Nanobody substitutions at the interface with a RapZ C-terminal domain-containing protein

The target is a RapZ C-terminal domain-containing protein from Amycolatopsis.

Target sequence: MSPRLEVVSFGYGHEDTPAADITIDVRQRFRDPHTSPALRALTGKHPDVYVKVAAYPGVRDLIAHTYRAALTLASLGPAPVTVAFGCVGGRHRSVVLADLLYRRALGTRLPGGVILQTSIRHCHIDLPVLARQGEPSPDDSGITTVAGEEC

Starting nanobody, numbered sequentially along its chain: QVQLVESGGGLVQAGDSLRVSCAGSGFTFGDFNMGWFRQAPGKEREFVASITWNGRTDYADSVRGRFTISRDNAESMMYLQMNSLKPEDTAVYYCAATTPFYTSLRSESSYHYWGQGTQVTVSS

Folding the sequences together gives this model.
Amino acid sequence: MSPRLEVVSFGYGHEDTPAADITIDVRQRFRDPHTSPALRALTGKHPDVYVKVAAYPGVRDLIAHTYRAALTLASLGPAPVTVAFGCVGGRHRSVVLADLLYRRALGTRLPGGVILQTSIRHCHIDLPVLARQGEPSPDDSGITTVAGEEC
Amino acid sequence: QVQLVESGGGLVQAGDSLRVSCAGSGFTFGDFNMGWFRQAPGKEREFVASITWNGRTDYADSVRGRFTISRDNAESMMYLQMNSLKPEDTAVYYCAATTPFYTSLRSESSYHYWGQGTQVTVSS
């Protein structure tokens, strides 16, 4: 059986906090005190939210270190490794951070040439159709993740 | 702030080759899905090619086999190599970018960031 990594996003403000081998609590990190009311209404799927979080100082380092820790756990036993990122609502920071780790981990080769199997789940993300000039259709984005509520 | 800037457009003869480029700034370039669209005078903007964050490509049927999309994430550049150009390829070519959450990359509504365009004119 191939080693597995599950990446999860969630909100501490909700009742279903996922169990995980590594939990990264970012309620007090990567905050933007100037976030507009319009941005707060959006999710981490929205490009303006995504760009802002992904570019925040320290995010790249956090993802790199978390990735290495997850690989170490995956190499030390057969159990799946779960990494969870949590912010207050589970809609912005945790969603983007989880996506960054997930994509970093895709295609990872472990010692012995085994391919790490990776999945992603967004527990508390709101999945509205994003409104755009000219009313974009919902991009049935082919997001392979399970829509929120299942934590 | 996110910026996309196209360059390399110009006037060429049918059958010639031309490469247009897109420089990205204000975001981590390698994290994004990218696309080329074009708009001829009096027509709707149409899909030309796309390349995902991890390098998978797609092409409109009208350009498949003649155009090649590529990216250099270290330089924050995307390219469109256009070979065997035809007069019907005459258009303004636009670079576009979106996050990995958007995978219907043939649809212009999937893209949130757009360049100003570069004119490509192919004469007989």
């Amino acid at each position: 059986m191939s080693p597995r990594l599950e990446v999860v996003s969630f909100g501490y403000g909700h009742e279903d906090t996922p169990a995980a081998d590594i939990t990264i609590d970012v309620r007090q990190r990567f905050r933007d005190p100037h976030t507009s009311p319009a941005l707060r209404a959006l999710t981490g799927k929205h490009p303006d939210v995504y760009v802002k979080v992904a570019a925040y100082p320290g995010v790249r380092d956090l993802i790199a270190h978390t990735y290495r820790a997850a690989l170490t756990l995956a190499s030390l036993g057969p159990a799946p490794v779960t990494v969870a990122f949590g912010c207050v609502g589970g809609r912005h920071r945790s969603v983007v951070l989880a996506d960054l780790l997930y994509r970093r981990a895709l295609g990872t080769r472990l010692p012995g040439g085994v391919i790490l199997q990776t999945s992603i789940r967004h527990c508390h993300i709101d999945l509205p159709v994003l409104a755009r000039q000219g009313e974009p259709s919902p991009d049935d984005s082919g997001i392979t993740t399970v829509a929120g509520e299942e934590c | 702030q996110v910026q996309l800037v196209e360059s390399g457009g110009g006037l060429v003869q049918a059958g010639d080759s031309l490469r247009v480029s897109c420089a990205g700034s204000g975001f981590t370039f390698g994290d994004f899905n990218m696309g080329w669209f074009r708009q001829a005078p009096g027509k709707e903007r149409e899909f030309v090619a796309s390349i995902t964050w991890n390098g998978r490509t797609d092409y409109a049927d009208s350009v498949r086999g003649r155009f090649t999309i590529s990216r250099d994430n270290a330089e924050s550049m995307m390219y469109l190599q256009m070979n065997s150009l035809k007069p019907e390829d005459t258009a303004v070519y636009y670079c576009a970018a979106t996050t990995p959450f958007y995978t219907s990359l043939r649809s212009e509504s999937s893209y949130h960031y757009w360049g100003q365009g570069t004119q490509v004119t192919v004469s007989s």

All structures and binding effects described here are computed by a model rather than measured.

Step 1. T99V+P100D, in CDR3, gives a large predicted loss. In the starting design, the binder's T99 rests against target P47 and Y50, and its P100 against Y50 and R103. The variant cannot be placed reliably, so its contacts are unknown. Replacing proline may loosen the loop and put a charge where a nonpolar ring fits, but the two substitutions cannot be separated here. The starting sequence remains the working design.

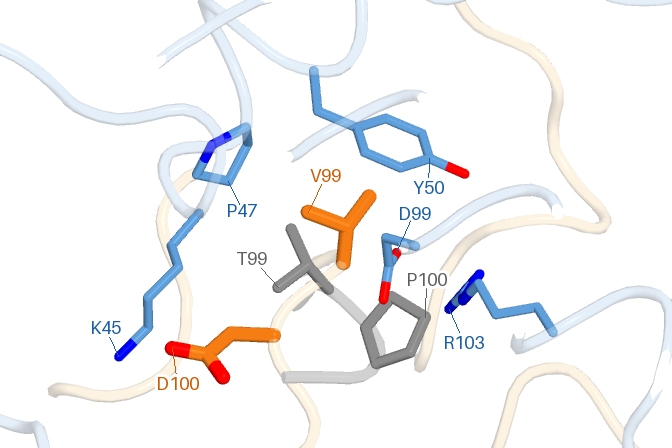
T99V+P100D with target P47, Y50 and R103, showing old side chains in gray, new ones in orange and target residues in blue. Here and below, any dashes link polar atoms that lie close in one sampled model; the description keeps to bonds found in a majority of the models.

Step 2. With D31E, in CDR1, predicted binding is weaker. The binder's D31 lies against target R103 and forms a salt bridge with it, whereas the glutamate variant has no dependable pose. Since the charge is preserved, the likely problem is geometry: an extra methylene may carry the carboxylate away from its best position. D31 stays.

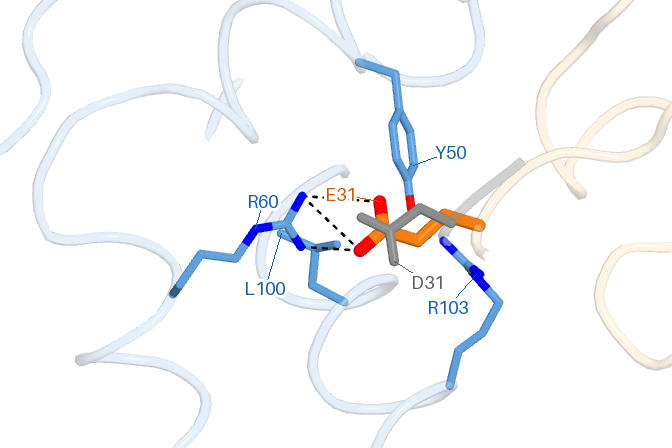
D31E with target Y50, R60, L100 and R103.

Step 3. F32L, also in CDR1, improves the modelled interface. The phenylalanine touches target Y50 and V51, while the leucine touches only V51, and the binder's F101 loses contact with target V95 and H122. These losses do not explain the gain, although a smaller, flexible hydrophobic side chain may settle more easily against the helix bearing V51. F32L enters the working design.

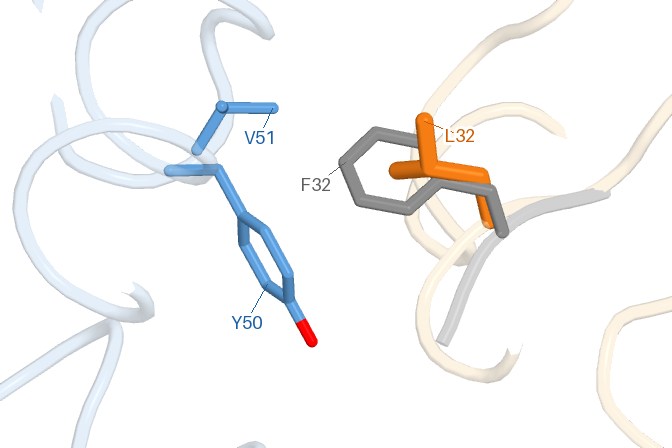
F32L with target Y50 and V51.

Step 4. Predicted affinity falls with L32T at the same CDR1 position. Unlike leucine, threonine makes no persistent contact with the target, and the binder's framework residue V2 also comes away from target V51. Threonine is probably too short and polar to maintain this small hydrophobic cluster, and leucine is retained.

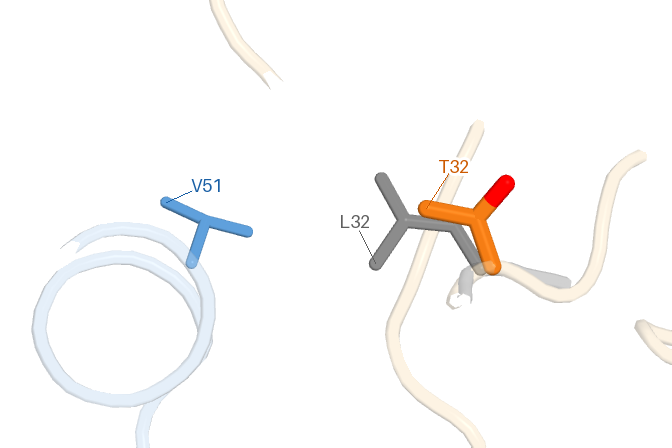
L32T with target V51.

Step 5. F101W, in CDR3, is predicted to be tolerated, with no clear change in binding. The phenylalanine lies against target K45, Y50 and D99. Tryptophan keeps the first two and exchanges D99 for V95 and H122, while the binder's W53 loses target L106. The site appears to have room for a larger aromatic ring without rewarding it, and the working design keeps F101.

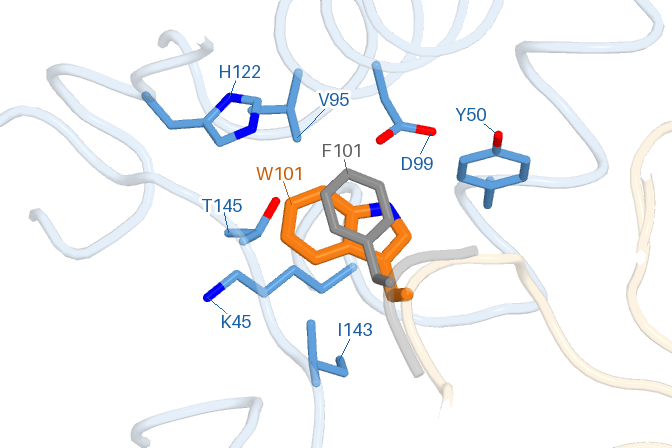
F101W with target K45, Y50, V95, D99 and H122.

Step 6. The pair T28Y+T99Q, in CDR1 and CDR3 respectively, is predicted to be damaging. Binder position 28 touches target R60 as either threonine or tyrosine. Glutamine at 99 preserves the contacts with target P47 and Y50, and also reaches K45 and hydrogen bonds to its backbone. The added contacts do not account for the outcome. Either larger side chain could be costly to accommodate, and neither is carried forward.

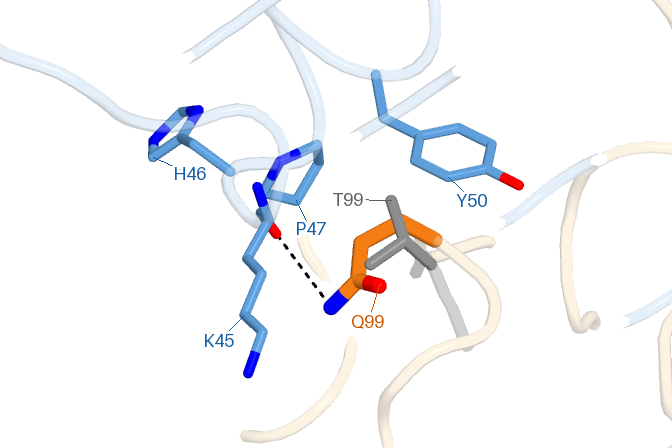
T99Q with target K45, H46, P47 and Y50.

Step 7. Under T98S+F101Y, both in CDR3, the modelled interface deteriorates. The binder's T98 only grazes target P47, and serine has no lasting contact. Tyrosine at 101 meets the same target residues as phenylalanine (K45, Y50 and D99), but the nanobody shifts on the target. The added hydroxyl may be awkward to bury, or the smaller residue at 98 may support the loop less well. Both substitutions are discarded.

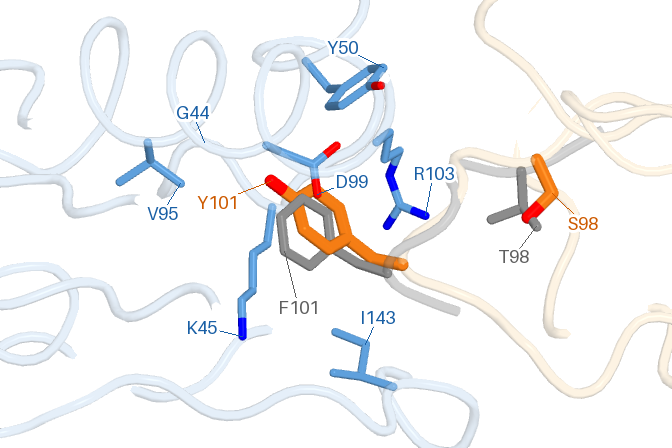
T98S+F101Y with target K45, Y50, V95, D99 and R103.

Step 8. F101Y+Y113V, again within CDR3, produces a predicted loss. Tyrosine at 101 hydrogen bonds to target K45 and touches H122, but gives up Y50 and D99. The binder's Y113 had covered target P47 and V51 and hydrogen bonded to the backbone of P47 and D48, as well as to the D48 side chain. Valine keeps only the packing on P47.

As the binding pose moves, binder V2 and L32 reach target P47, and the V2 backbone bonds to D48. Meanwhile, binder Y102 leaves P47 and H112 loses its hydrogen bond to D48. F101Y has now appeared in two unfavorable pairs, which casts suspicion on it without isolating it. The working design is unchanged.

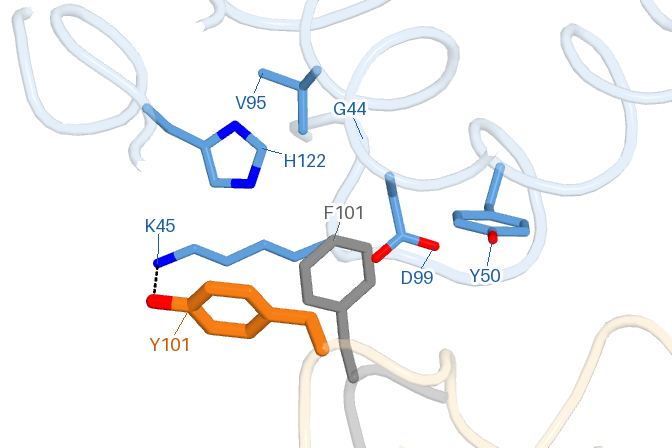
F101Y with target K45, Y50, D99 and H122.

Step 9. For G26D+T98A, in CDR1 and CDR3, predicted binding is weaker. The binder's G26 and T98 only brush target V51 and P47, respectively, and neither replacement holds a stable contact. Binder L32 also loses its packing on V51. The effect may therefore be indirect, through a change in loop shape once glycine's flexibility or threonine's branching is removed. The pair is not kept.

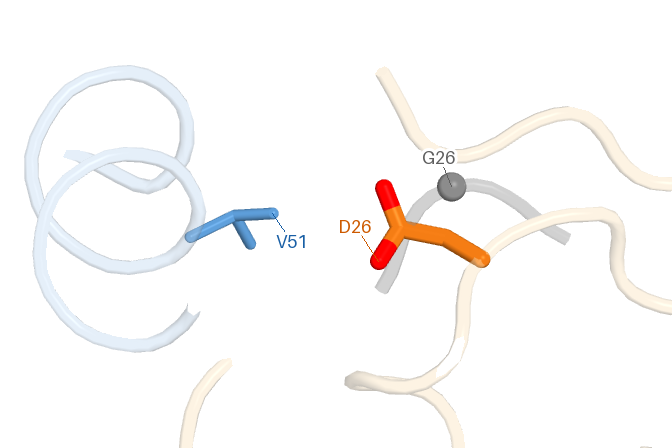
G26D with target V51.

Step 10. With L32G+P100I, spanning CDR1 and CDR3, predicted affinity falls sharply. The pair removes the leucine that contacts target V51 and the proline that contacts target Y50 and R103, and no reliable complex emerges. Glycine offers no side chain for packing, and isoleucine lacks proline's backbone constraint, so either could be responsible. L32 and P100 remain.

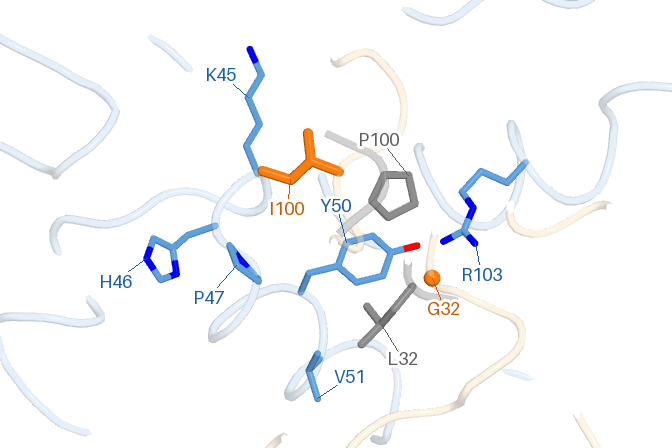
L32G+P100I with target P47, Y50, V51 and R103.

Step 11. L32H, in CDR1, is predicted to be severely damaging. Histidine makes only glancing contact with target V51, where leucine packs properly. Binder T99 gains a hydrogen bond to the backbone of target K45, but this evidently does not compensate. Since both polar replacements fare worse than leucine, position 32 seems to need a hydrophobic side chain, though the contacts do not explain the size of this loss. Leucine stays.

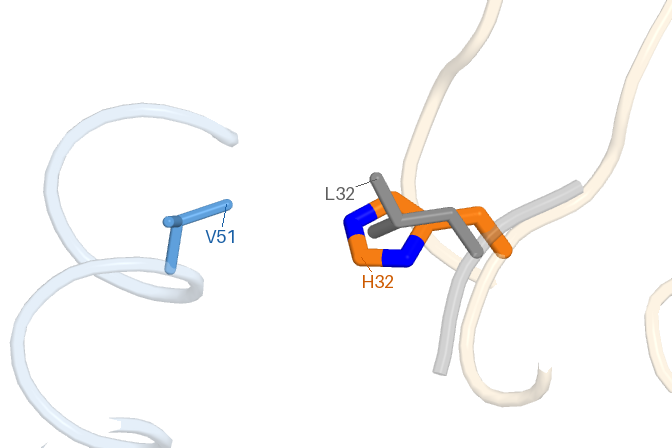
L32H with target V51.

Step 12. T99S, in CDR3, yields a predicted gain. Serine keeps threonine's contacts with target P47 and Y50 and adds a hydrogen bond to the K45 backbone. Binder D31 now touches target Y50 and binder F101 reaches G44 and V95, although binder Y113 loses V51. Removing a methyl group may let the loop sit closer to the target. The hydrogen bond alone is an unlikely explanation, since it also appears in steps 6 and 11. The working design now carries F32L+T99S.

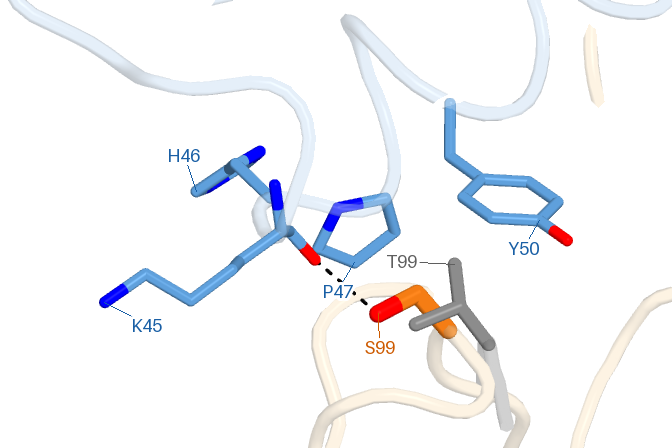
T99S with target K45, H46, P47 and Y50.

Step 13. When P100I is made alone in CDR3, the modelled interface deteriorates greatly. The proline lies against target Y50 and R103, and the isoleucine variant cannot be positioned with confidence. This substitution could therefore account by itself for step 10. Because isoleucine is also nonpolar, the result suggests that proline's compact ring or its restraint of the backbone is what matters. P100 is retained.

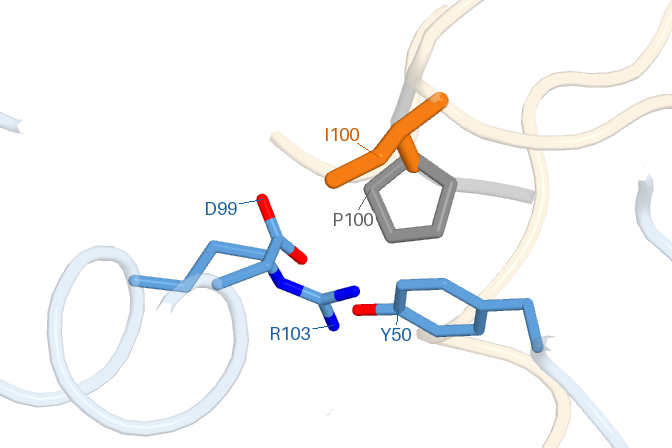
P100I with target Y50, D99 and R103.

Step 14. G30V+Y113N, in CDR1 and CDR3, is predicted to be advantageous. Binder position 30 stays peripheral, grazing target R103 as glycine and R60 as valine. Asparagine at 113 keeps a hydrogen bond to target D48 but gives up tyrosine's backbone bonds and its packing on P47. The binder's N-terminus moves in, with Q1 touching D48 and V2 touching P47 and bonding to D48 through its backbone. Binder F101 loses target G44, Y102 loses P47, and H112 loses its bond to D48.

A smaller residue at 113 may make room for the N-terminus. The same V2 contacts arise in step 8, however, where valine cannot hydrogen bond to D48 and F101Y is also present, so they do not guarantee a gain. Neither substitution can be credited alone, and both join the working design.

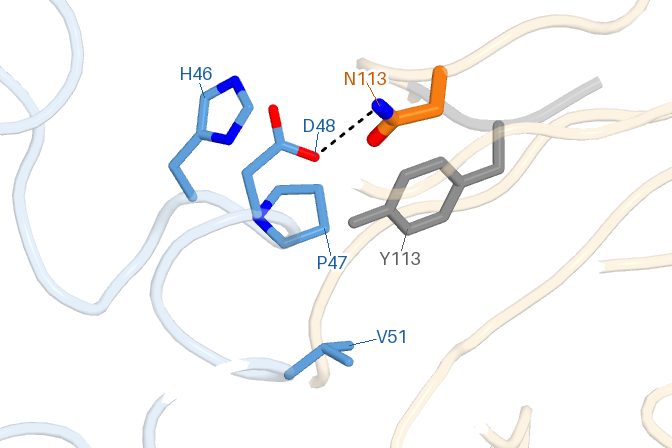
Y113N with target H46, P47, D48 and V51.

Step 15. W53F, in CDR2, lowers predicted affinity. Both aromatic residues lie against target R103, so the contacts do not explain the difference. Tryptophan's broader, more electron-rich ring may be the better partner for arginine, and W53 is kept.

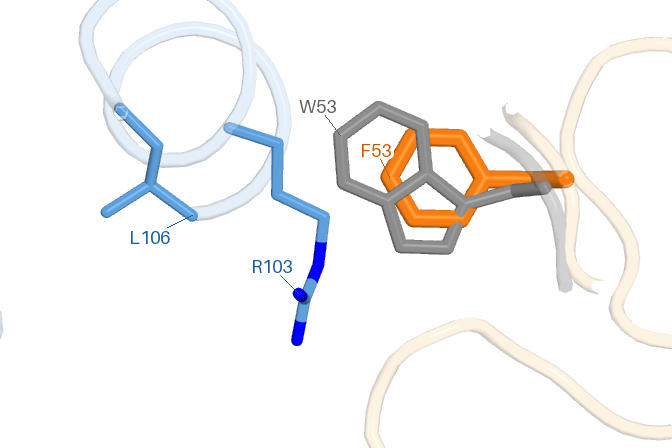
W53F with target R103 and L106.

The best design overall is that of step 14, carrying G30V+F32L+T99S+Y113N. Its interface is modelled with confidence, and its predicted binding is much stronger than that of the starting nanobody.

Final sequence: QVQLVESGGGLVQAGDSLRVSCAGSGFTFVDLNMGWFRQAPGKEREFVASITWNGRTDYADSVRGRFTISRDNAESMMYLQMNSLKPEDTAVYYCAATSPFYTSLRSESSYHNWGQGTQVTVSS

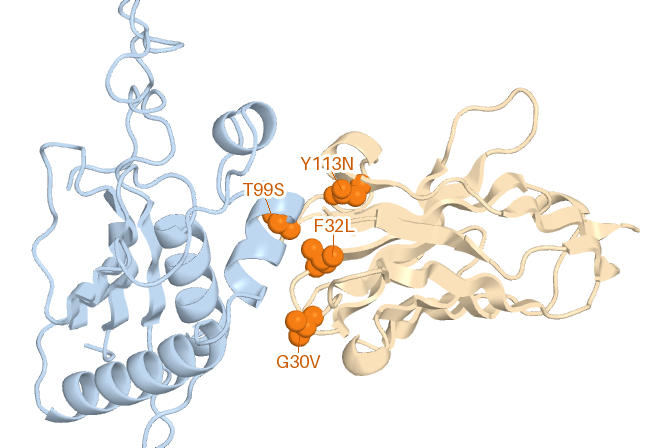
The final complex, with the target in pale blue, the binder in pale orange and side chains that differ from the start as orange spheres.

Against this target, the predictions favor a binder that covers the helical residues P47, D48, Y50 and V51 and extends to R103. In CDR3, they favor a small serine at 99 beside the target's K45 backbone, proline at 100 against target Y50 and R103, and phenylalanine or tryptophan at 101 over target K45, Y50, V95 and H122. Target V51 is best met by hydrophobic side chains, with leucine at binder position 32 accompanied by V2 and F27. Target R103 is best served by tryptophan at 53 and aspartate at 31, which also forms a salt bridge with target R60 in the final model. Target D48 takes hydrogen bonds from the binder's V2 backbone and N113, although that asparagine is supported only in combination with V30.

The predictions argue against replacing binder P100, placing threonine or histidine at 32, lengthening D31 to glutamate or reducing W53 to phenylalanine. Tyrosine at 101 and smaller residues at 98 are also suspect, though they appear only in pairs. Side-chain fit seems to matter more here than added contacts, since a new hydrogen bond accompanies predicted losses as well as gains.